# Side-chain choices in a minibinder against UPF0342 protein TCEL_00292

The target was the UPF0342 protein TCEL_00292 from Clostridiaceae, or possibly one domain of it. Its binding site was a helical surface where aromatic and aliphatic side chains lay among charged and polar ones.

Target sequence: MNIYDKAHELARLLKNSPEVLEYKKMVEKIKQNEENKKIVEDLRKKELEVYSKQLQGIQVSKEELDAINNLYSIIQFNNDIRQYLEAERRFSILWQDIIKILGDAIEIDFNPNL

Starting minibinder, 82 residues: NDGRRRIRIPESYAPYLLPVLVTRPRSRRLRRKAFAAFSAYANSVRKVNDDVVEVPADTLRLMISTVEEIQEEEAEAEAAAQ

Predicted starting complex, target first:
């Protein structure tokens, strides 16, 4: 049986999946609204800064956390941004599930005993 | 030892990093690094509760550094287009 034929079949299913189609739609919609795009970009920047501090052991201030929470409170009343974030989440879950199925099947330890 | 330490992050933060890793790298080098980062995350993440997951520090470091390189690649491309 040809592994590449099955890989192409999977690619077609992914391309036409609700998760991929909805995510592509929401990405285009965000790009068309500069105000919404800037809100998403600001959220992303702030989240990355928090991640980086946590990794380095640097304390994240209440003001930094409050800024993120304020953006989420704005976002909950913005239907387009909410739909974008939900589509992004659904896409991420689909991709994670596929990678896990493949990883479980081949049983390779991608983090060999370091 | 810090690389094996597991770090707790909000479950809501993962949906940001993962799509960036999957969809945005353009160069072959970044595509390979992003695939490695995503694979490490998918195979190591554990749910602590509905709001929190945990990942190895090395995995989170790889994810963050890769996202930063992707953002740098995009900034360079944007500057060149202007």
């Amino acid at each position: 049986m040809n592994i590449y034929d099955k890989a192409h079949e999977l690619a077609r299913l992914l391309k036409n999946s609700p998760e991929v189609l909805e995510y592509k739609k929401m990405v285009e919609k965000i790009k068309q609204n500069e105000e919404n795009k800037k809100i998403v970009e600001d959220l992303r920047k702030k989240e990355l800064e928090v991640y980086s501090k946590q990794l380095q052991g640097i304390q994240v201030s209440k003001e930094e956390l409050d800024a993120i929470n304020n953006l989420y409170s704005i976002i909950q009343f913005n239907n387009d941004i909410r739909q974008y974030l939900e589509a992004e989440r659904r896409f991420s879950i689909l991709w994670q599930d596929i990678i896990k199925i493949l990883g479980d099947a081949i049983e390779i330890d991608f983090n060999p005993n370091l | 030892n810090d690389g094996r330490r597991r770090i707790r992050i909000p479950e809501s933060y993962a949906p940001y990093l993962l799509p960036v890793l999957v969809t945005r790298p353009r160069s072959r080098r970044l595509r390979r690094k992003a695939f490695a980062a995503f694979s490490a995350y998918a195979n190591s993440v554990r749910k602590v509760n509905d709001d929190v997951v945990e990942v190895p520090a090395d995995t989170l470091r790889l994810m963050i550094s890769t996202v930063e390189e992707i953002q740098e690649e995009e900034a360079e491309a944007e500057a060149a287009a202007q």

All the structures and effects on binding described here came from computational prediction, not from laboratory measurement. Each candidate carried one mutation and was compared with the current lead, the best design up to that point.

## 1. Tyr16Gln

Tyr16Gln likely disfavored complex formation, so the starting design remained the lead. Tyr16, in the binder's first helix, had rested against target Arg44. With glutamine, the binder could not be placed reliably, leaving no new contacts to interpret. A plausible reading was that arginine's long side chain and flat charged group were better served by an aromatic ring than by a flexible amide.

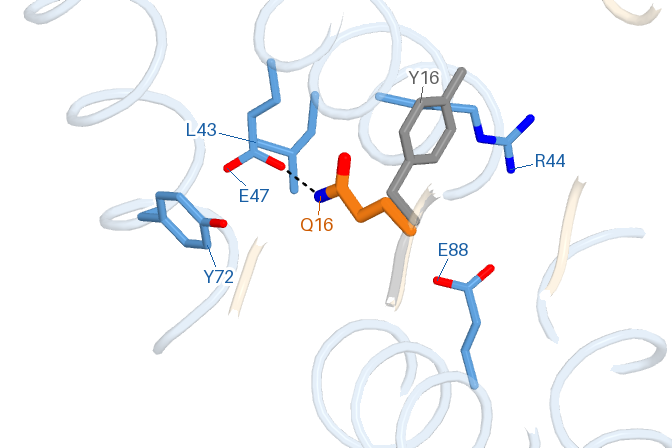
Tyr16Gln, with the old side chain in gray, the new one in orange, and target Leu43, Arg44, Glu47, Tyr72 and Glu88 in blue. Each close-up shows one of several predicted models, with close polar atoms joined by dashes; the discussion ignores those that don't recur across predictions.

## 2. Val45Tyr

Our model suggested that Val45Tyr did not affect recognition of the target. This binder loop position had only grazed target Gln96, whereas tyrosine lay against it and formed a hydrogen bond. Such a bond may merely replace one with water, which could explain the lack of benefit. The mutation was not kept.

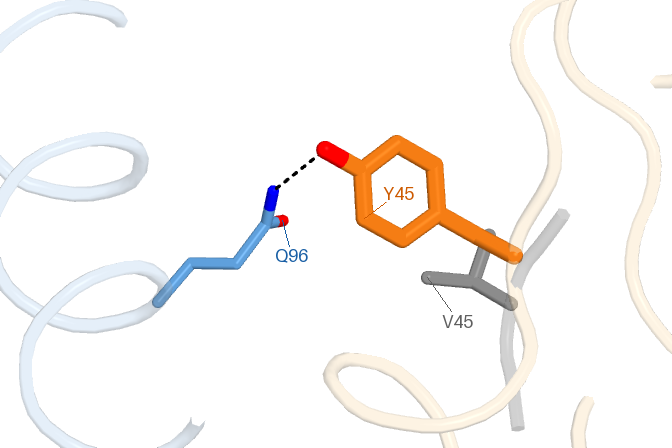
Val45Tyr beside target Gln96.

## 3. Ile7Trp

The Ile7Trp variant's predicted grip on the target was looser than before. Ile7, on the binder's first strand, had packed against target Leu55, a natural pairing of aliphatic side chains. The variant gave no trustworthy binding arrangement, so the cause was uncertain, though the large indole may have fitted poorly. Isoleucine stayed.

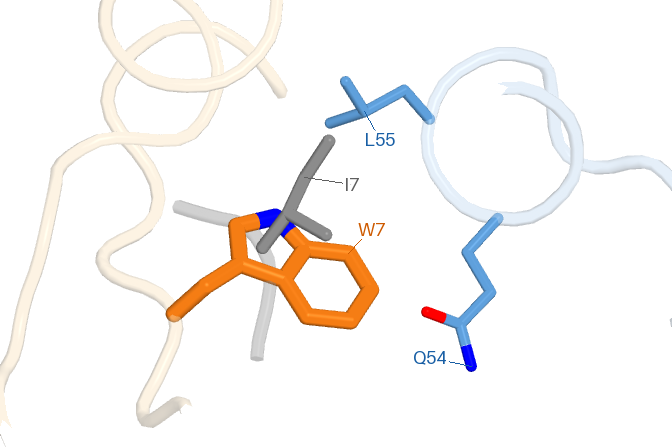
Ile7Trp with target Gln54 and Leu55.

## 4. Phe35Ser

The Phe35Ser variant was likely to bind about as well as the current lead. Phe35, in the binder's second helix, had only brushed target Ile99, and serine made no consistent contact. The ring apparently contributed little to this interface, but removing it gained nothing and the lead was unchanged.

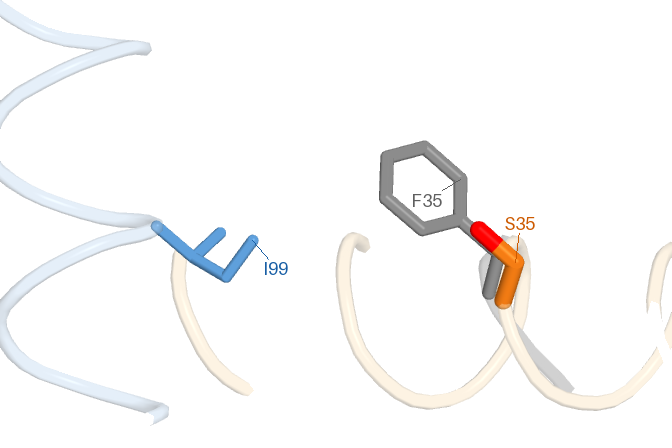
Phe35Ser with target Ile99.

## 5. Pro19Thr

Carrying Pro19Thr, the binder was predicted to interact far more strongly with the target, and this candidate became the lead. Pro19, in the first helix, had touched target Tyr23, Glu88, Phe91 and Ser92. Threonine kept the first three, while binder Pro15 picked up target Glu88 and binder Leu18 reached target Gln96.

Since position 19 itself gained no partner, the benefit may have come through the backbone. Proline lacks the amide hydrogen used in helical hydrogen bonding. Threonine supplies one while staying compact, and so may have let the helix settle better against the target.

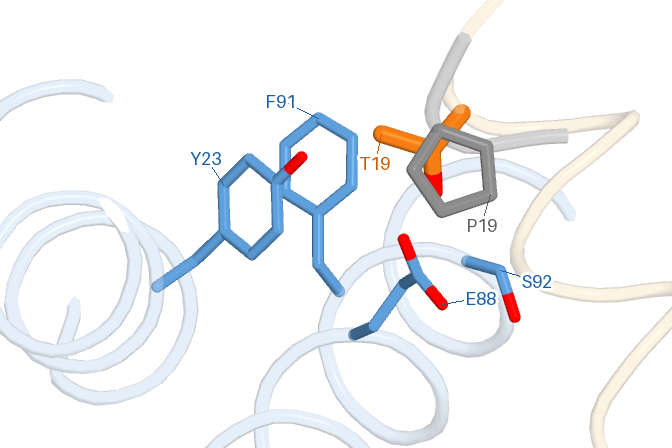
Pro19Thr among target Tyr23, Glu88, Phe91 and Ser92.

## 6. Phe38Ala

With Phe38Ala, the binder was expected to grip the target about the same. Phe38, in the second helix, had covered target Trp95, Gln96 and Ile99, while alanine scarcely reached Ile99. Binder Ile7 and Ala42 gained contacts with target Gln54 and Gln96, respectively, and binder Pro15 lost target Glu88.

Those adjustments may have offset the missing ring, but the contacts did not clearly explain why so much packing was dispensable. The lead kept Phe38.

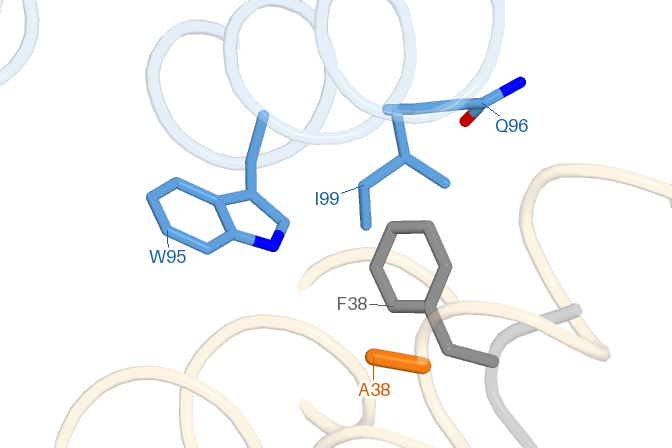
Phe38Ala facing target Trp95, Gln96 and Ile99.

## 7. Tyr13Glu

Tyr13Glu likely disfavored complex formation and was dropped. Tyr13, in the binder's first helix, had lain against target Glu47 and Tyr51. Glutamate still touched both and added a hydrogen bond to Tyr51, but it brought its negative charge close to Glu47. Repulsion and the loss of aromatic surface probably outweighed both that bond and a new contact between binder Phe35 and target Ile99.

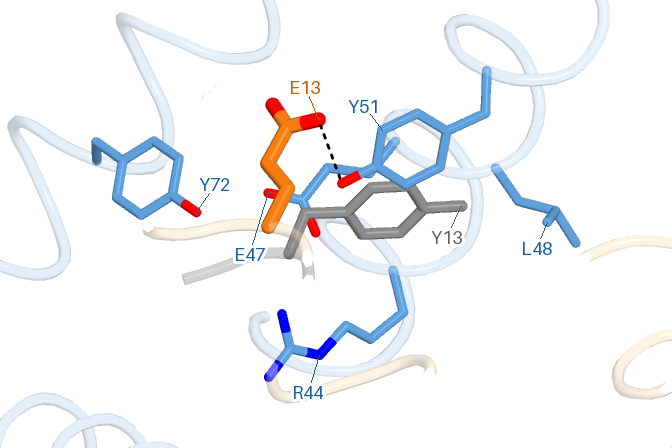
Tyr13Glu with target Arg44, Glu47, Leu48, Tyr51 and Tyr72.

## 8. Pro15Ser

Our model suggested that Pro15Ser enhanced recognition of the target, and it joined Pro19Thr in the lead. This first-helix proline had leaned on target Glu88 and Arg89. Serine exchanged those contacts for a hydrogen bond to target Ser92, while binder Glu11 took up packing against Arg89.

A small hydroxyl seemed well suited to this polar patch. Removing another proline might also have helped the helix, and the two effects could not be separated.

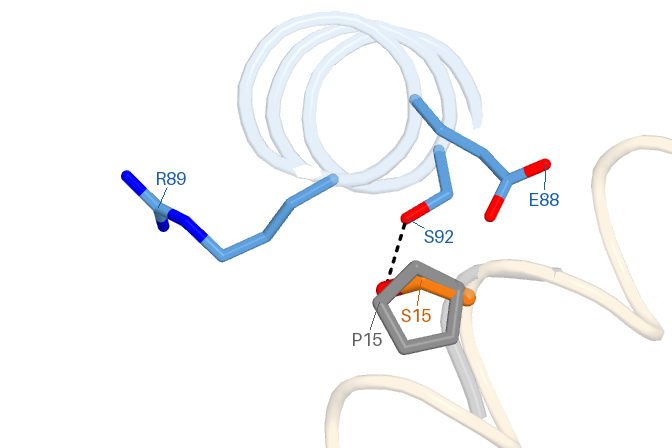
Pro15Ser near target Glu88, Arg89 and Ser92.

## 9. Tyr13Phe

The Tyr13Phe variant's modelled grip was tighter than before, and the mutation was carried forward with Pro15Ser and Pro19Thr. Phenylalanine preserved the contacts with target Glu47 and Tyr51 and added Leu48. Next door, binder Ser12 gained a backbone hydrogen bond with target Arg44, while binder Glu68 lost its contact with Leu48.

Without its hydroxyl, the ring may have sat more comfortably against the leucine. That reading also fitted Tyr13Glu, since the predictions improved from charged glutamate through tyrosine to nonpolar phenylalanine.

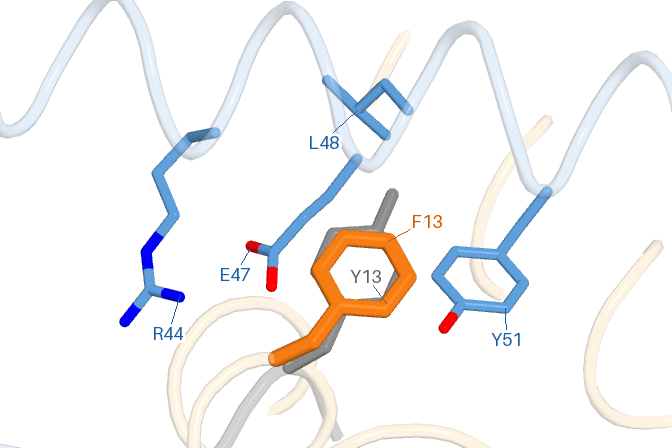
Tyr13Phe with target Arg44, Glu47, Leu48 and Tyr51.

## 10. Tyr41Asn

The Tyr41Asn variant was likely to bind about as avidly as the current lead, and it was not adopted. At this second-helix position, ring packing against target Gln96 gave way to a hydrogen bond with the same residue. Binder Leu18 also lost touch with target Ser92. Glutamine can pair with either a ring or another amide, so the trade may have been roughly even.

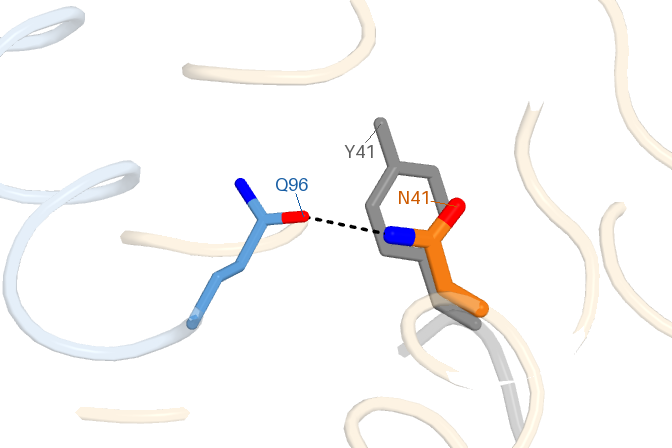
Tyr41Asn next to target Gln96.

## 11. Glu11Gln

Carrying Glu11Gln, the binder formed a predicted interaction that matched that of the current lead. Both side chains, early in the first helix, rested against target Arg89, and binder Ser15 gained a contact with target Glu88. Although glutamate beside arginine suggests attraction, the neutral amide did as well, implying that the charge mattered little. Glu11 was retained.

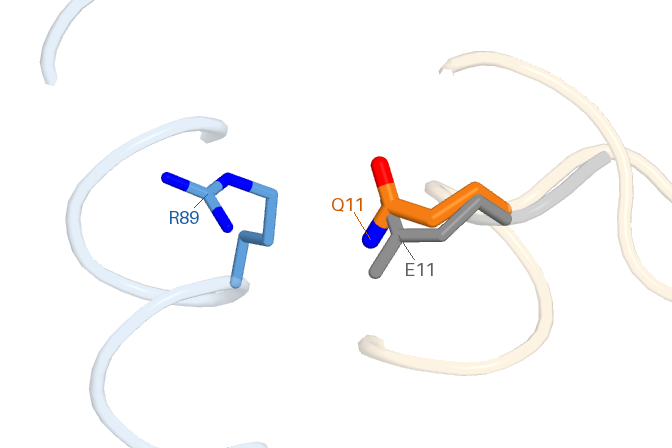
Glu11Gln beside target Arg89.

## 12. Pro10Ile

With Pro10Ile, the binder's computed hold on the target was about the same. Pro10, at the end of the first strand, had contacted target Tyr51 and Tyr72. Isoleucine kept Tyr72 and replaced the Tyr51 packing with a backbone hydrogen bond. The exchange appeared to balance out, so replacing a proline was no automatic gain, and this one stayed.

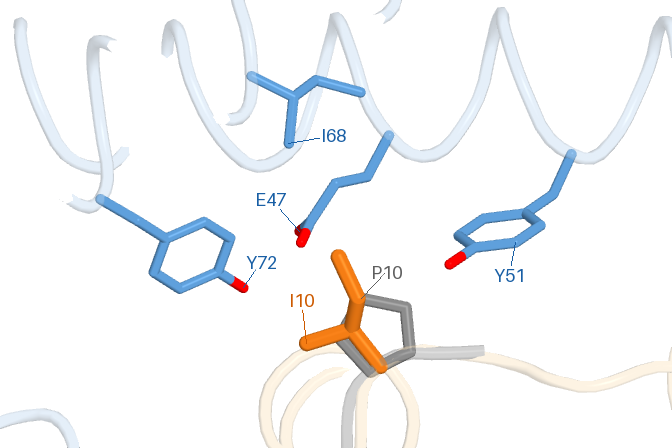
Pro10Ile with target Glu47, Tyr51, Ile68 and Tyr72.

## 13. Tyr16Trp

Tyr16Trp likely left complex formation unaffected. Tryptophan maintained the first helix's contact with target Arg44 and extended to Leu48 and Glu88. Taken with Tyr16Gln, this suggested that an aromatic face was useful here but that a larger one added little. The lead kept tyrosine.

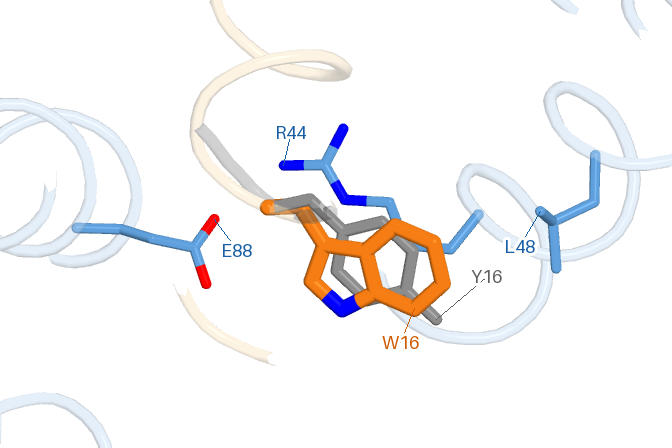
Tyr16Trp among target Arg44, Leu48 and Glu88.

## 14. Thr19Tyr

Our model suggested that Thr19Tyr hindered recognition of the target, so threonine remained. Tyrosine still met target Tyr23 and Phe91 but lost Glu88. Because it offers the same backbone amide hydrogen as threonine, the difference pointed to the side chain. Despite the aromatic neighbors, this spot probably accommodated a compact residue better than a long ring.

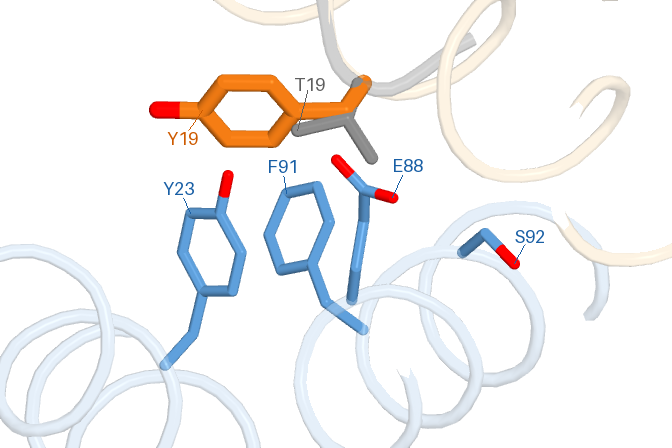
Thr19Tyr with target Tyr23, Glu88, Phe91 and Ser92.

## 15. Val22Ile

The Val22Ile variant's predicted grip was no tighter or looser than before. Both residues, late in the binder's first helix, nestled against target Phe91 and Trp95, and binder Ser15 gained a contact with target Arg89. The aromatic patch seemed to accept either branched hydrophobic side chain, with no reward for the extra carbon. Valine stayed.

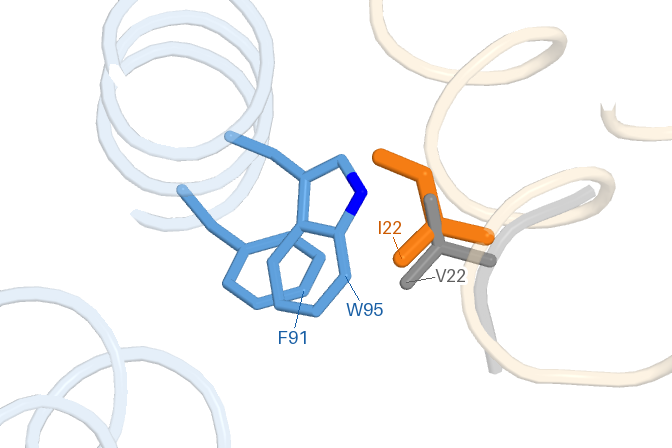
Val22Ile against target Phe91 and Trp95.

## 16. Ile9Lys

The Ile9Lys variant was likely to bind far less avidly than the current lead and was rejected. Ile9, on the first strand, had packed against target Tyr51. Lysine made only a backbone hydrogen bond with it, and the binder shifted on the target.

Binder Ile7 moved from target Leu55 to Tyr51, while binder Arg5 lay against Leu55 and hydrogen-bonded to its backbone. Binder Ser12 and Leu18 lost target Tyr72 and Gln96, respectively. Putting a charge in place of a hydrophobic side chain probably removed an anchor, and the new hydrogen bonds did not make up for it.

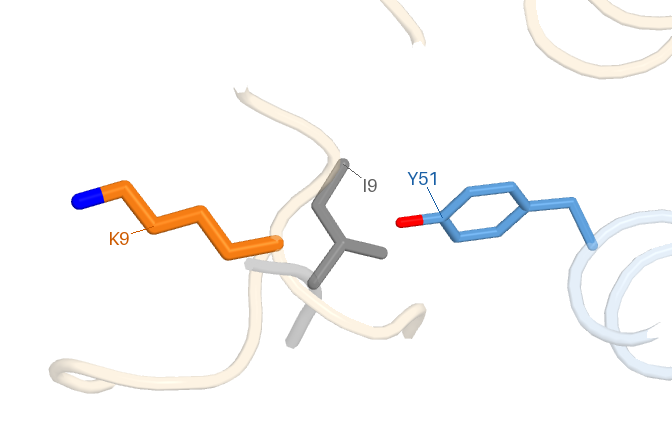
Ile9Lys beside target Tyr51.

## The best design and what the target favored

The best design was candidate 9, which combined Tyr13Phe, Pro15Ser and Pro19Thr, all in the first helix. It was predicted to bind far better than the starting design, with a confidently modelled interface.

Final sequence: NDGRRRIRIPESFASYLLTVLVTRPRSRRLRRKAFAAFSAYANSVRKVNDDVVEVPADTLRLMISTVEEIQEEEAEAEAAAQ

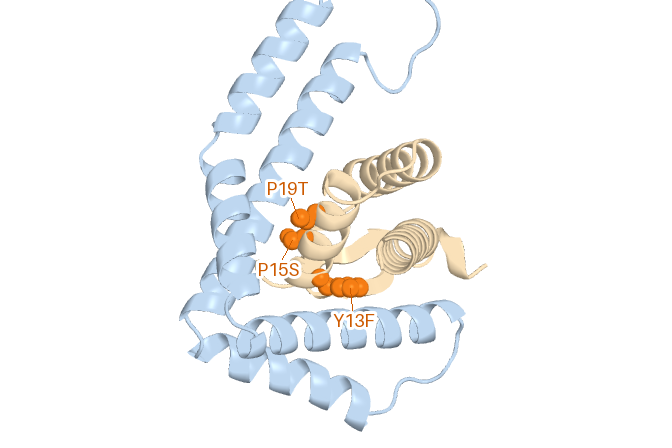
The whole final complex, with the target in pale blue, the binder in pale orange and side chains that differ from the start as orange spheres.

The predictions favored a nonpolar face against target Leu48, Tyr51 and Leu55. The binder supplied it with branched aliphatic Ile7 and Ile9 and aromatic Phe13, backed by Leu60 and Ile64, which were never varied. Along the first helix, the preferred pattern was a small hydrogen-bonding residue at 15 for target Ser92, an aromatic ring at 16 for target Arg44, and compact threonine at 19 for target Tyr23, Glu88 and Phe91. Either valine or isoleucine served at 22 against target Phe91 and Trp95. Binder positions 10, 11, 35, 38, 41 and 45 each tolerated the one replacement tried, without improvement.

The choices to avoid in the binder, according to the predictions, were lysine at 9 and proline at 19 above all, along with tryptophan at 7, glutamate at 13, proline at 15, glutamine at 16 and tyrosine at 19. Side chains that matched the local size and polarity appeared to count for more than added bulk or extra hydrogen bonds alone.